Mutating a minibinder against a DUF1934 domain-containing protein

An isoleucine on a β-strand of the target lay at the centre of this site, offering its backbone for strand pairing and its side chain for hydrophobic contact. The target was a DUF1934 domain-containing protein from Candidatus Coproplasma, and the binder was an 87-residue minibinder. All structures and binding outcomes here were computed, not measured.

Target sequence: MKVKINIHTAADCGEQNFRTYGELEFSEFGFSVSYRLDGDDCILEFNAVRAVQRRSGRLTFIMEFAEGEETECVLSEGGSNFVFPVFTETLGASISEEGCTLSLDYLQGEERERTALVFIAERWRERDERRVPRRREN

Starting binder: MNVYEKFLKNADELRKLVAKYLKEEEGLEPEDYKMSATIYIKWSKKLGKIMYRLEIEVKLKDGKDGDKIIFTLIYDQDGNIYSFTIN

Folding the sequences together gives this model.
């Protein structure tokens, strides 16, 4: 399923909004969304219990979320690995005919910085005008 | 069956019940309204199971803002129904 993606992040340092496009896939157990962010390849996998965000490119990381649990973010940069704790306060998922949503409230790092993240994937259809199709003559 | 297909199946079943209710109790026919469905999915640590909140929103086409009816079904992964409400 092709999707339009909105990512809203709110933390002590401020709010950010990212918009991109990607592909939403469903499994028996959850959701997988593949997309690009600042030239990096990203995958978000989630269900009602757990979420895993993976980013690969200039910045490579894996961040795991599980409600009421302490998990880890593993960040790789320049051949060095950094590991910091992530405590997820709330995790919520929804499905509609138009797509899916993941909501997270979590504490990150030793500083326990509070972060709210809302990930929205909505079905979209690329307009035919963007693909200037060659008309068949017969 | 994937999770989206399960959602569509459950939503379709509830849509049929809601449509019957609207016709019998409110005198509304399908051409009088639009329905939309959303399911919220949450792990309940207390109950040790996944909980579902399926909402059917019914909007009348002759359309004053706030003229909507929300049907809410709360159930678990085993199919046990906890509540059904109309607002």
């Amino acid at each position: 399923m092709k999707v339009k993606i909105n990512i809203h992040t709110a933390a002590d340092c401020g709010e950010q909004n990212f918009r991109t496009y990607g592909e939403l896939e469903f499994s028996e157990f959850g959701f997988s969304v593949s997309y690009r962010l600042d030239g990096d390849d990203c995958i978000l996998e989630f269900n009602a219990v757990r979420a895993v965000q993976r980013r690969s490119g200039r910045l490579t990381f894996i961040m795991e979320f599980a409600e009421g649990e302490e998990t880890e973010c593993v960040l790789s940069e320049g051949g060095s690995n950094f590991v910091f704790p992530v405590f997820t306060e709330t995790l919520g998922a929804s499905i509609s005919e138009e797509g899916c949503t993941l909501s997270l409230d979590y504490l990150q790092g030793e500083e326990r910085e509070r972060t709210a993240l809302v990930f929205i994937a909505e079905r979209w259809r690329e307009r035919d005008e963007r693909r200037v199709p060659r008309r068949r003559e017969n | 069956m994937n999770v989206y297909e399960k959602f569509l199946k459950n939503a379709d079943e509830l849509r049929k019940l809601v449509a019957k209710y609207l016709k019998e109790e409110e005198g509304l026919e399908p051409e009088d309204y639009k329905m939309s469905a959303t399911i919220y999915i949450k792990w309940s640590k207390k109950l040790g199971k996944i909980m579902y909140r399926l909402e059917i929103e019914v909007k009348l086409k002759d359309g004053k803002d706030g003229d909507k009816i929300i049907f809410t079904l709360i159930y678990d992964q085993d199919g046990n129904i906890y509540s059904f409400t109309i607002n």

In the starting model, the binder's first strand paired with the target, Ile39 making a backbone hydrogen bond with target Ile95 and Ile41 with target Ala93. Val3, Tyr4 and Phe7 of the binder's first helix gathered around the same Ile95. Salt bridges joined binder Arg15 to target Glu97 and binder Lys42 to target Glu67. This design served as the current lead until a variant outranked it.

Tyr40→Phe, in the binder's first strand, left predicted affinity about the same and was not kept. Either ring rested against target Ser94, suggesting that the hydroxyl contributed little.

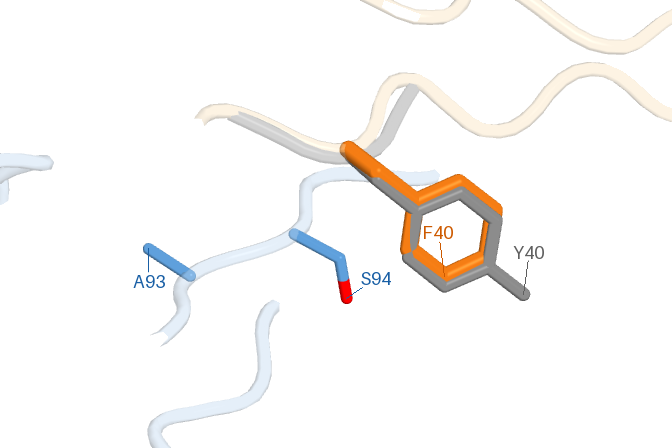
Tyr40→Phe, with the old side chain in gray, the new one in orange, and target Ala93 and Ser94 in blue. The close-ups each come from a single predicted structure, whose polar contacts are dashed; the description keeps to bonds found in a majority of the models.

Ala37→Asp, earlier in that strand, ranked far worse than the current lead. The alanine backbone had hydrogen-bonded to target Glu97, and the variant could not be placed reliably. A carboxylate so near the glutamate may have been repelled, and aspartate also suits strands poorly.

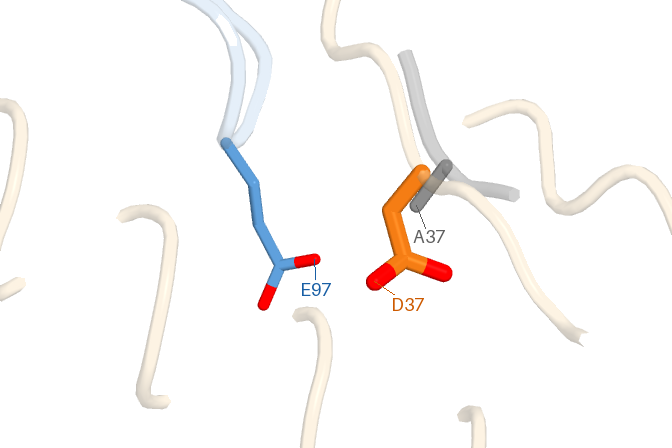
Ala37→Asp beside target Glu97.

Lys42→Gln, also in the first strand, sharply decreased predicted affinity. The salt bridge to target Glu67 and a hydrogen bond to the target Leu91 backbone gave way to glancing contact with Ala48 and Leu91. The shorter, neutral amide apparently could not replace lysine's ammonium group.

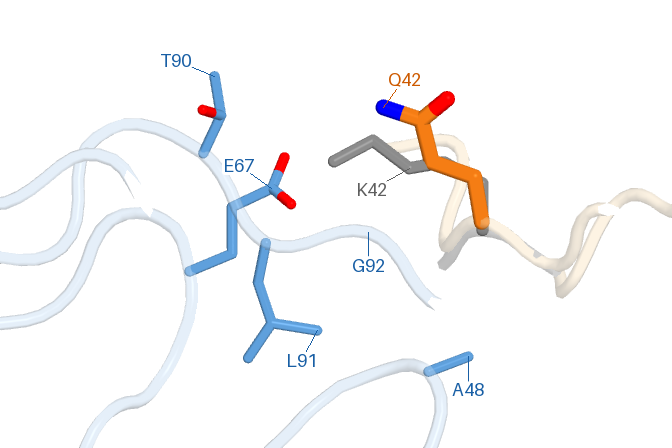
Lys42→Gln with target Ala48, Glu67 and Leu91.

With Ala37→Glu, the design ranked far worse. No dependable binding mode remained to show the backbone bond to target Glu97. Glutamate fits strands better than aspartate does, so charge or bulk seemed the likelier problem.

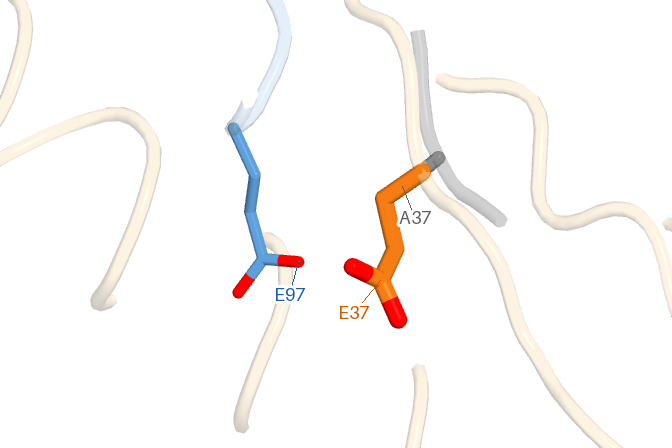
Ala37→Glu next to target Glu97.

Val3→Arg, in the first helix, caused a large decrease in predicted affinity. Valine had nestled among target Phe26, Phe29, Gly30, Phe31 and Ile95, with a backbone hydrogen bond to Ser27. The modelled complex became uncertain, plausibly because this nonpolar pocket could not accommodate a long, charged side chain.

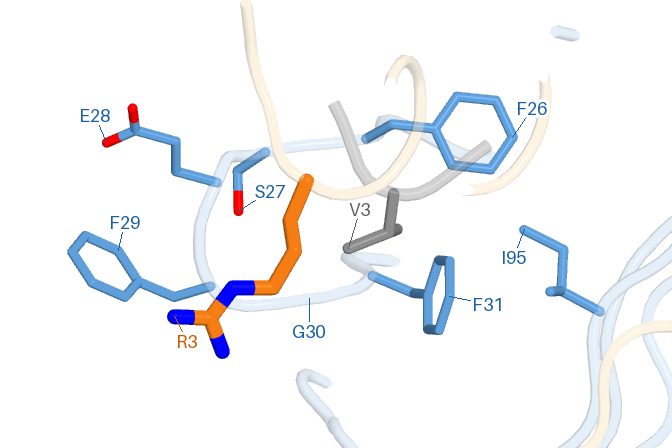
Val3→Arg among target Phe26, Phe29, Phe31 and Ile95.

Leu8→Phe + Ile41→Lys ranked far below the current lead and gave no trustworthy structure of the complex. Leu8, in the first helix, had only grazed target Glu97, whereas Ile41 had lain against target Ala48 and Ile95. Putting a charge into that hydrophobic contact was a plausible cause, but the mutations were not separated.

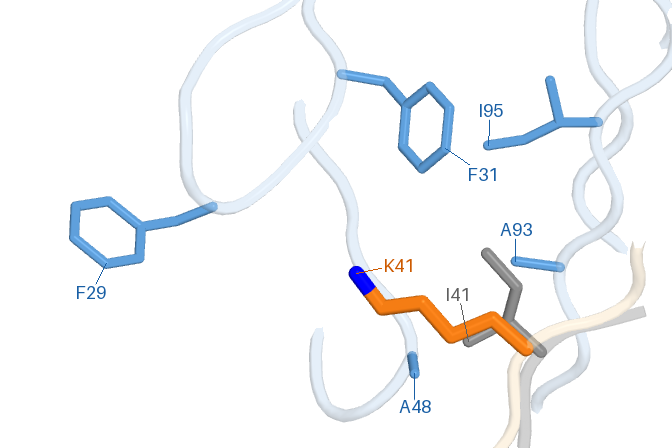
Ile41→Lys laid onto the earlier design's pose, with target Phe31, Ala48, Ala93 and Ile95.

Predicted affinity decreased with Asn2→Asp + Ile41→Val. In the binder's opening loop, aspartate kept asparagine's contacts with target Phe26 and Ser27. Valine retained the contact with target Ala48 and the backbone bond to Ala93 but no longer reached Ile95, and binder Val3 lost target Phe29. Looser hydrophobic packing may have been responsible, though this pair alone could not assign the loss.

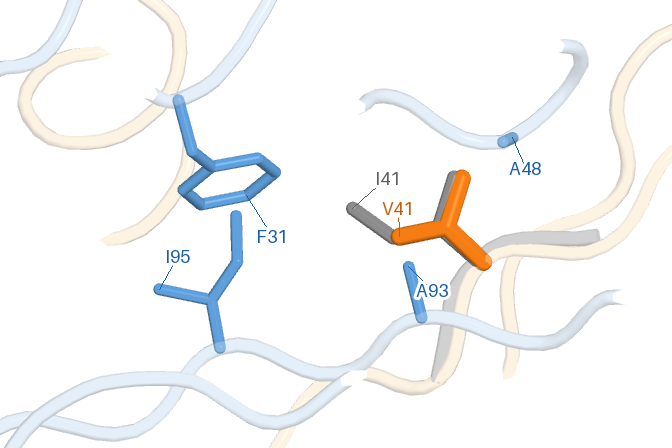
Ile41→Val with target Phe31, Ala48, Ala93 and Ile95.

Tyr40→Glu ranked worse. Where the ring had covered target Ser94, glutamate merely brushed Ala93 and Ser94. Since phenylalanine had been tolerated, the aromatic surface appeared to be the useful feature.

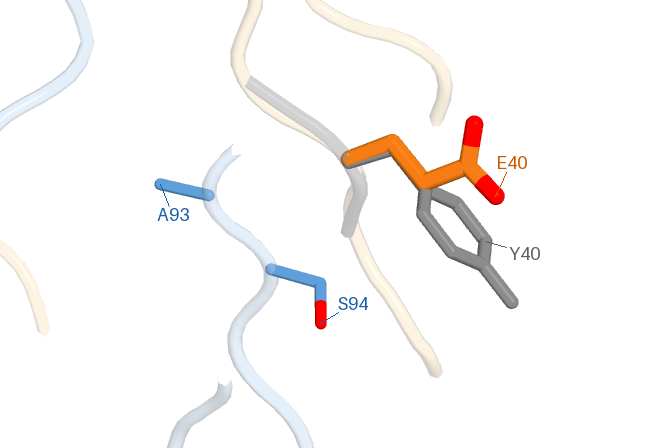
Tyr40→Glu alongside target Ala93 and Ser94.

Asn2→Gln + Lys42→Phe decreased predicted affinity greatly, leaving the binder's position unresolved. Asn2 had touched target Phe26 and Ser27, while Lys42 had made polar bonds to target Glu67 and Leu91 that phenylalanine cannot form. This agreed with the glutamine result at position 42, without excluding a cost at position 2.

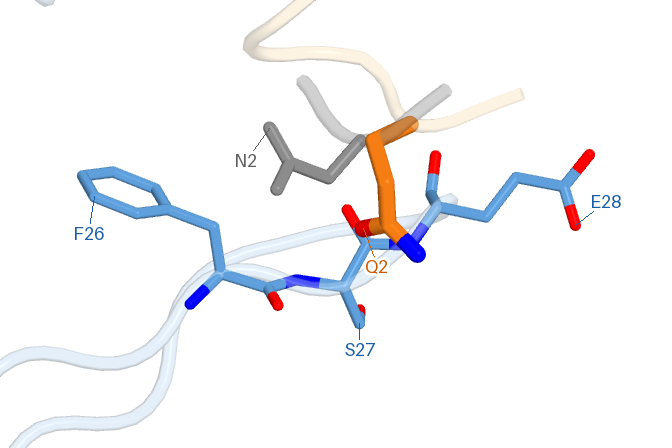
Asn2→Gln laid onto the earlier design's pose, near target Phe26, Ser27 and Glu28.

The variant Lys6→Ala + Ala37→Gly ranked far worse and had no reliable placement. Lys6, in the first helix, had made only marginal contact with target Glu28. Glycine could in principle keep the backbone bond to target Glu97, but its flexibility may have loosened the strand. Neither mutation was isolated.

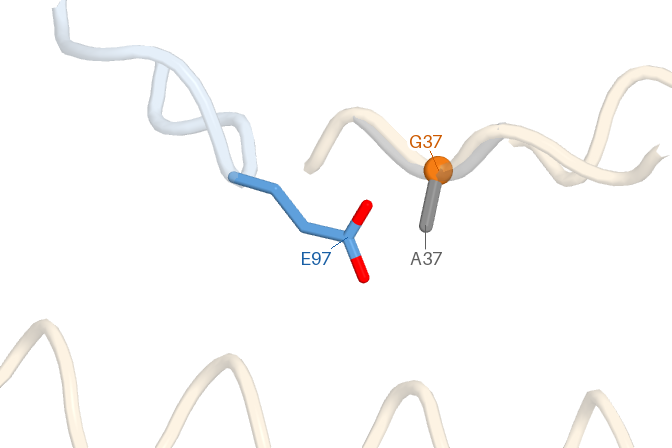
Ala37→Gly near target Glu97.

Ala37→Asn brought a steep decrease in predicted affinity. The arrangement that had bonded this backbone to target Glu97 was no longer predicted with confidence. Because asparagine is neutral, repulsion could not explain every loss here, and the position seemed to need alanine's small size.

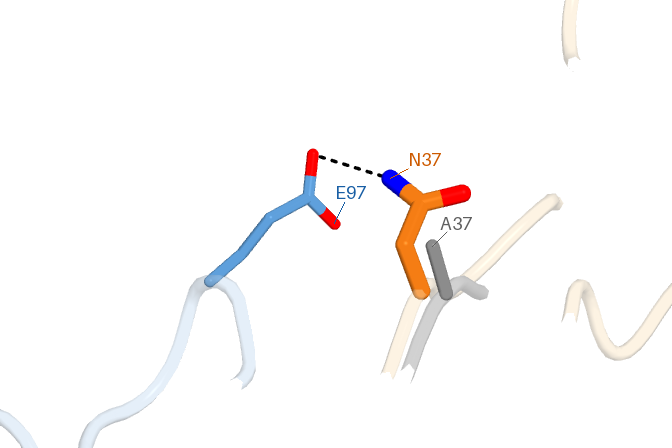
Ala37→Asn with target Glu97.

Ile41→Val on its own ranked far worse. As before, the interactions with target Ala48 and Ala93 survived while contact with Ile95 disappeared, suggesting that isoleucine's extra carbon supplied important reach. The contacts did not explain why the loss had been milder alongside Asn2→Asp.

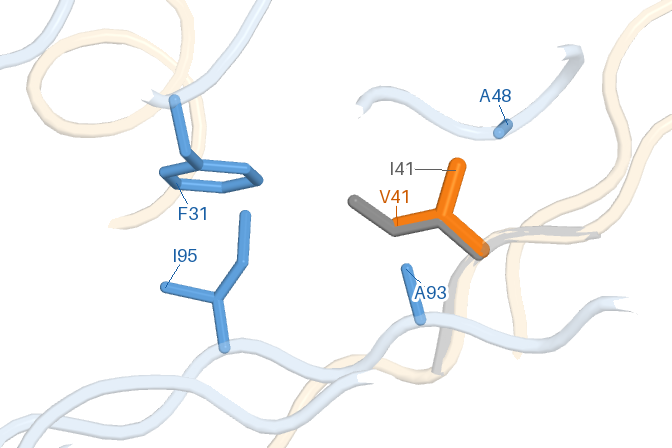
Ile41→Val amid target Phe31, Ala48, Ala93 and Ile95.

For Val3→Trp + Ala37→Asn, predicted affinity decreased sharply, and no convincing complex emerged. Tryptophan may have been too large for valine's pocket by target Phe26 and Phe31. However, Ala37→Asn, near target Glu97, had already caused such a loss alone, so little could be inferred about tryptophan.

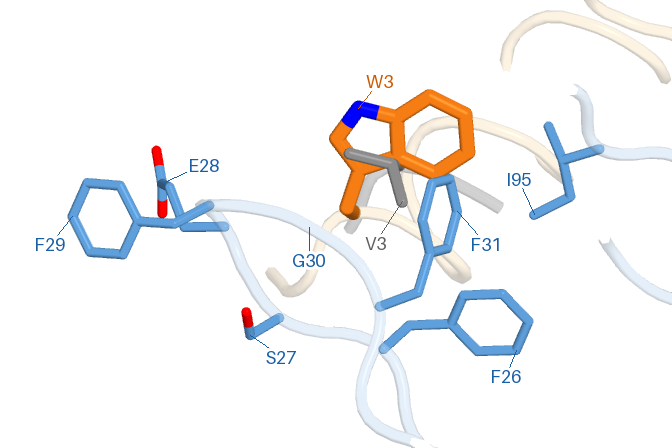
Val3→Trp with target Phe26, Phe29, Phe31 and Ile95.

Phe7→Arg, in the first helix, ranked far worse. The ring had stretched across target Ile95, Ser96 and Glu97, and with arginine the binding mode was uncertain. Any attraction to Glu97 apparently failed to make up for the lost nonpolar cover.

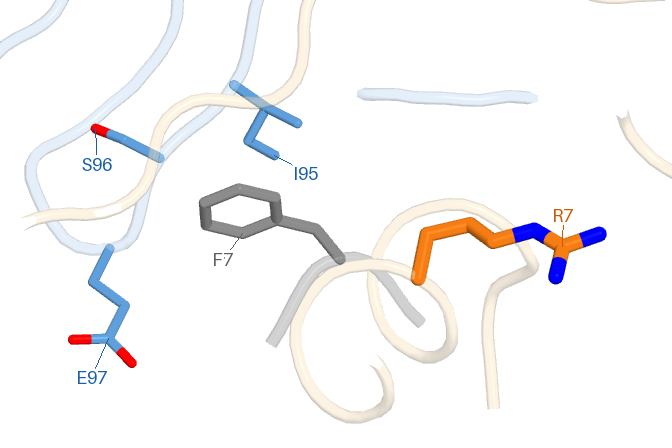
Phe7→Arg by target Ile95, Ser96 and Glu97.

A large decrease in predicted affinity followed Val3→His. Histidine touched target Glu28 and Gly30 and hydrogen-bonded to the Glu28 backbone, but gave up valine's contacts with the pocket phenylalanines and Ile95, along with the bond to Ser27. Binder Ile41 gained contact with target Phe31. These new interactions seemed a poor exchange for a filled hydrophobic pocket.

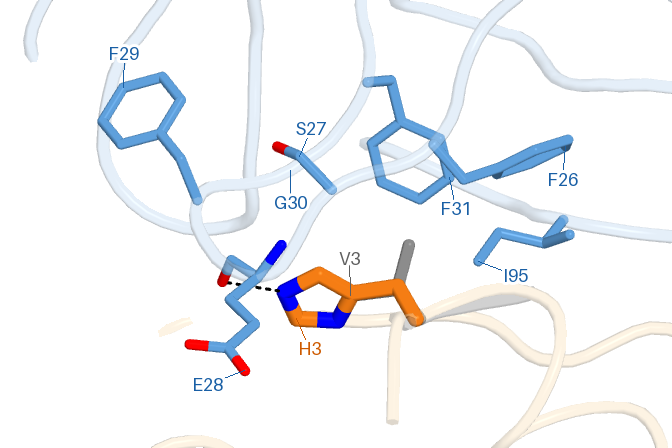
Val3→His with target Phe26 through Phe31 and Ile95.

Lys6→Asn + Lys42→Ile ranked far worse, with no well-defined position on the target. Lys6 had only skimmed target Glu28, while isoleucine could not reproduce the bonds from Lys42 to target Glu67 and Leu91. That fitted the other replacements of Lys42, although a share for position 6 remained possible.

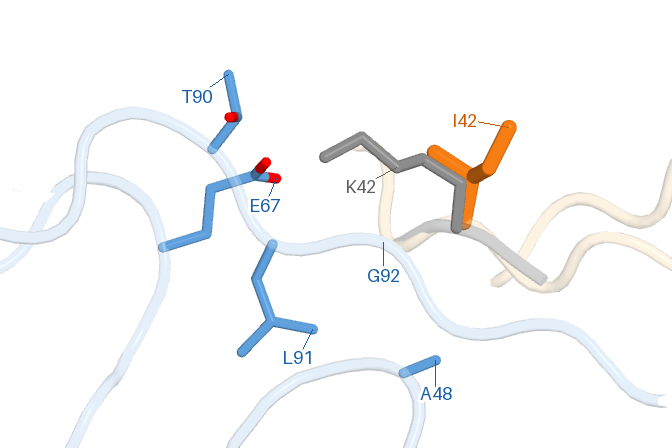
Lys42→Ile near target Ala48, Glu67 and Leu91.

Tyr4→Gln, in the first helix, decreased predicted affinity. Glutamine still met target Phe26 and Ile95, but lost contact with Met1 and the hydrogen bonds to Arg123 and the Glu97 backbone. Binder Ile41 also parted from target Ile95. Tyrosine probably suited this spot because its rigid ring both covered nonpolar surface and held a hydroxyl out to polar partners.

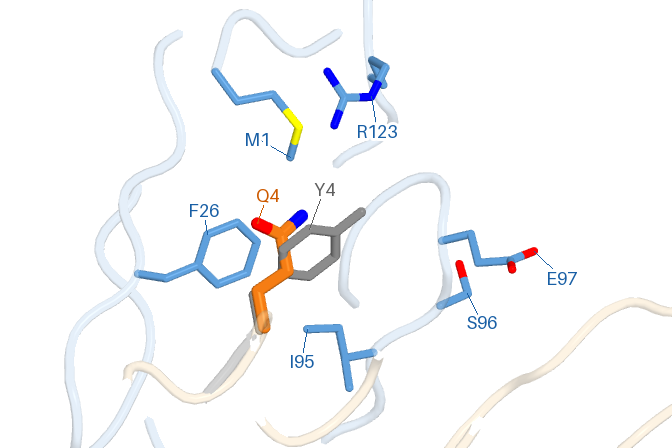
Tyr4→Gln with target Met1, Phe26, Ile95, Glu97 and Arg123.

Tyr40→Phe + Trp43→Tyr increased predicted affinity and became the current lead. Both first-strand positions kept their partners, Phe40 against target Ser94 and Tyr43 against target Val49, and binder Lys45 gained a hydrogen bond to the target Glu67 backbone. Tyr40→Phe had been neutral alone, which pointed to Trp43→Tyr or to the combination. The smaller ring may have let the neighbouring loop, which carried Lys45, settle closer.

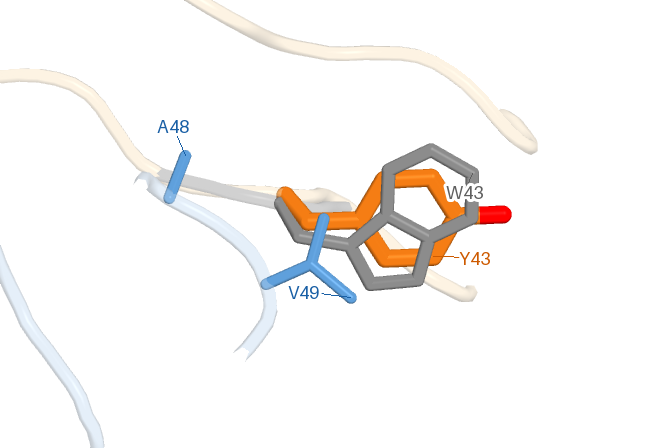
Trp43→Tyr beside target Ala48 and Val49.

Ile39→Val, added in the first strand of that design, ranked far better and was kept. Like isoleucine, valine touched target Ile95 and hydrogen-bonded with it backbone to backbone, so the contacts did not explain the gain. One possibility was that a smaller β-branched side chain eased crowding while still supporting the strand.

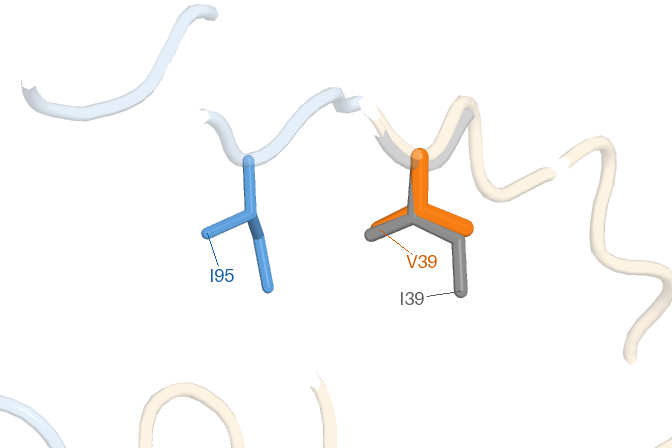
Ile39→Val opposite target Ile95.

The best design overall carried Ile39→Val + Tyr40→Phe + Trp43→Tyr. It ranked far better than the start, and its interface was predicted with confidence.

Final binder: MNVYEKFLKNADELRKLVAKYLKEEEGLEPEDYKMSATVFIKYSKKLGKIMYRLEIEVKLKDGKDGDKIIFTLIYDQDGNIYSFTIN

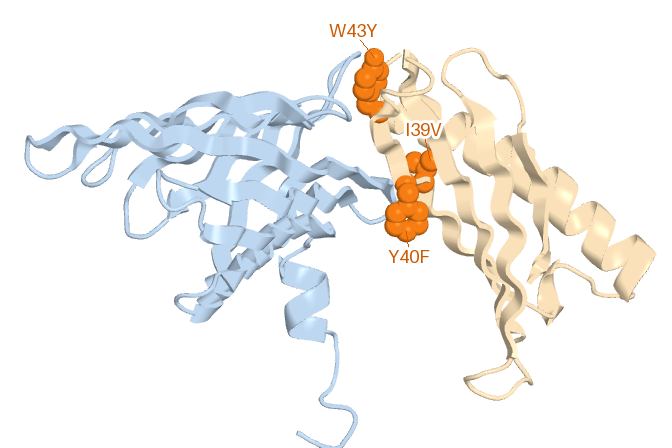
The final complex, with the target in pale blue, the binder in pale orange, and the side chains of Val39, Phe40 and Tyr43 as orange spheres.

The predictions favored a binder that paired its strand with target Ala93 and Ile95 and surrounded Ile95 with closely fitted nonpolar side chains. On the binder's helix, that meant a compact valine at position 3 for the phenylalanine-lined pocket, tyrosine at 4 for both packing and hydrogen bonds, and phenylalanine at 7. On its strand, the preferred size depended on position: alanine at 37, valine at 39 and the longer isoleucine at 41, with an aromatic ring at 40 and, alongside Phe40, tyrosine at 43. Around this core, binder Lys42 and Lys45 engaged target Glu67, and binder Arg15 paired with target Glu97, though only Lys42 among these was probed by mutation.

The predictions disfavored large polar or charged residues at binder positions 3 and 7, loss of the ring at 4 or 40, acidic or amide side chains at 37, shortening at 41, and removal of the positive charge at 42.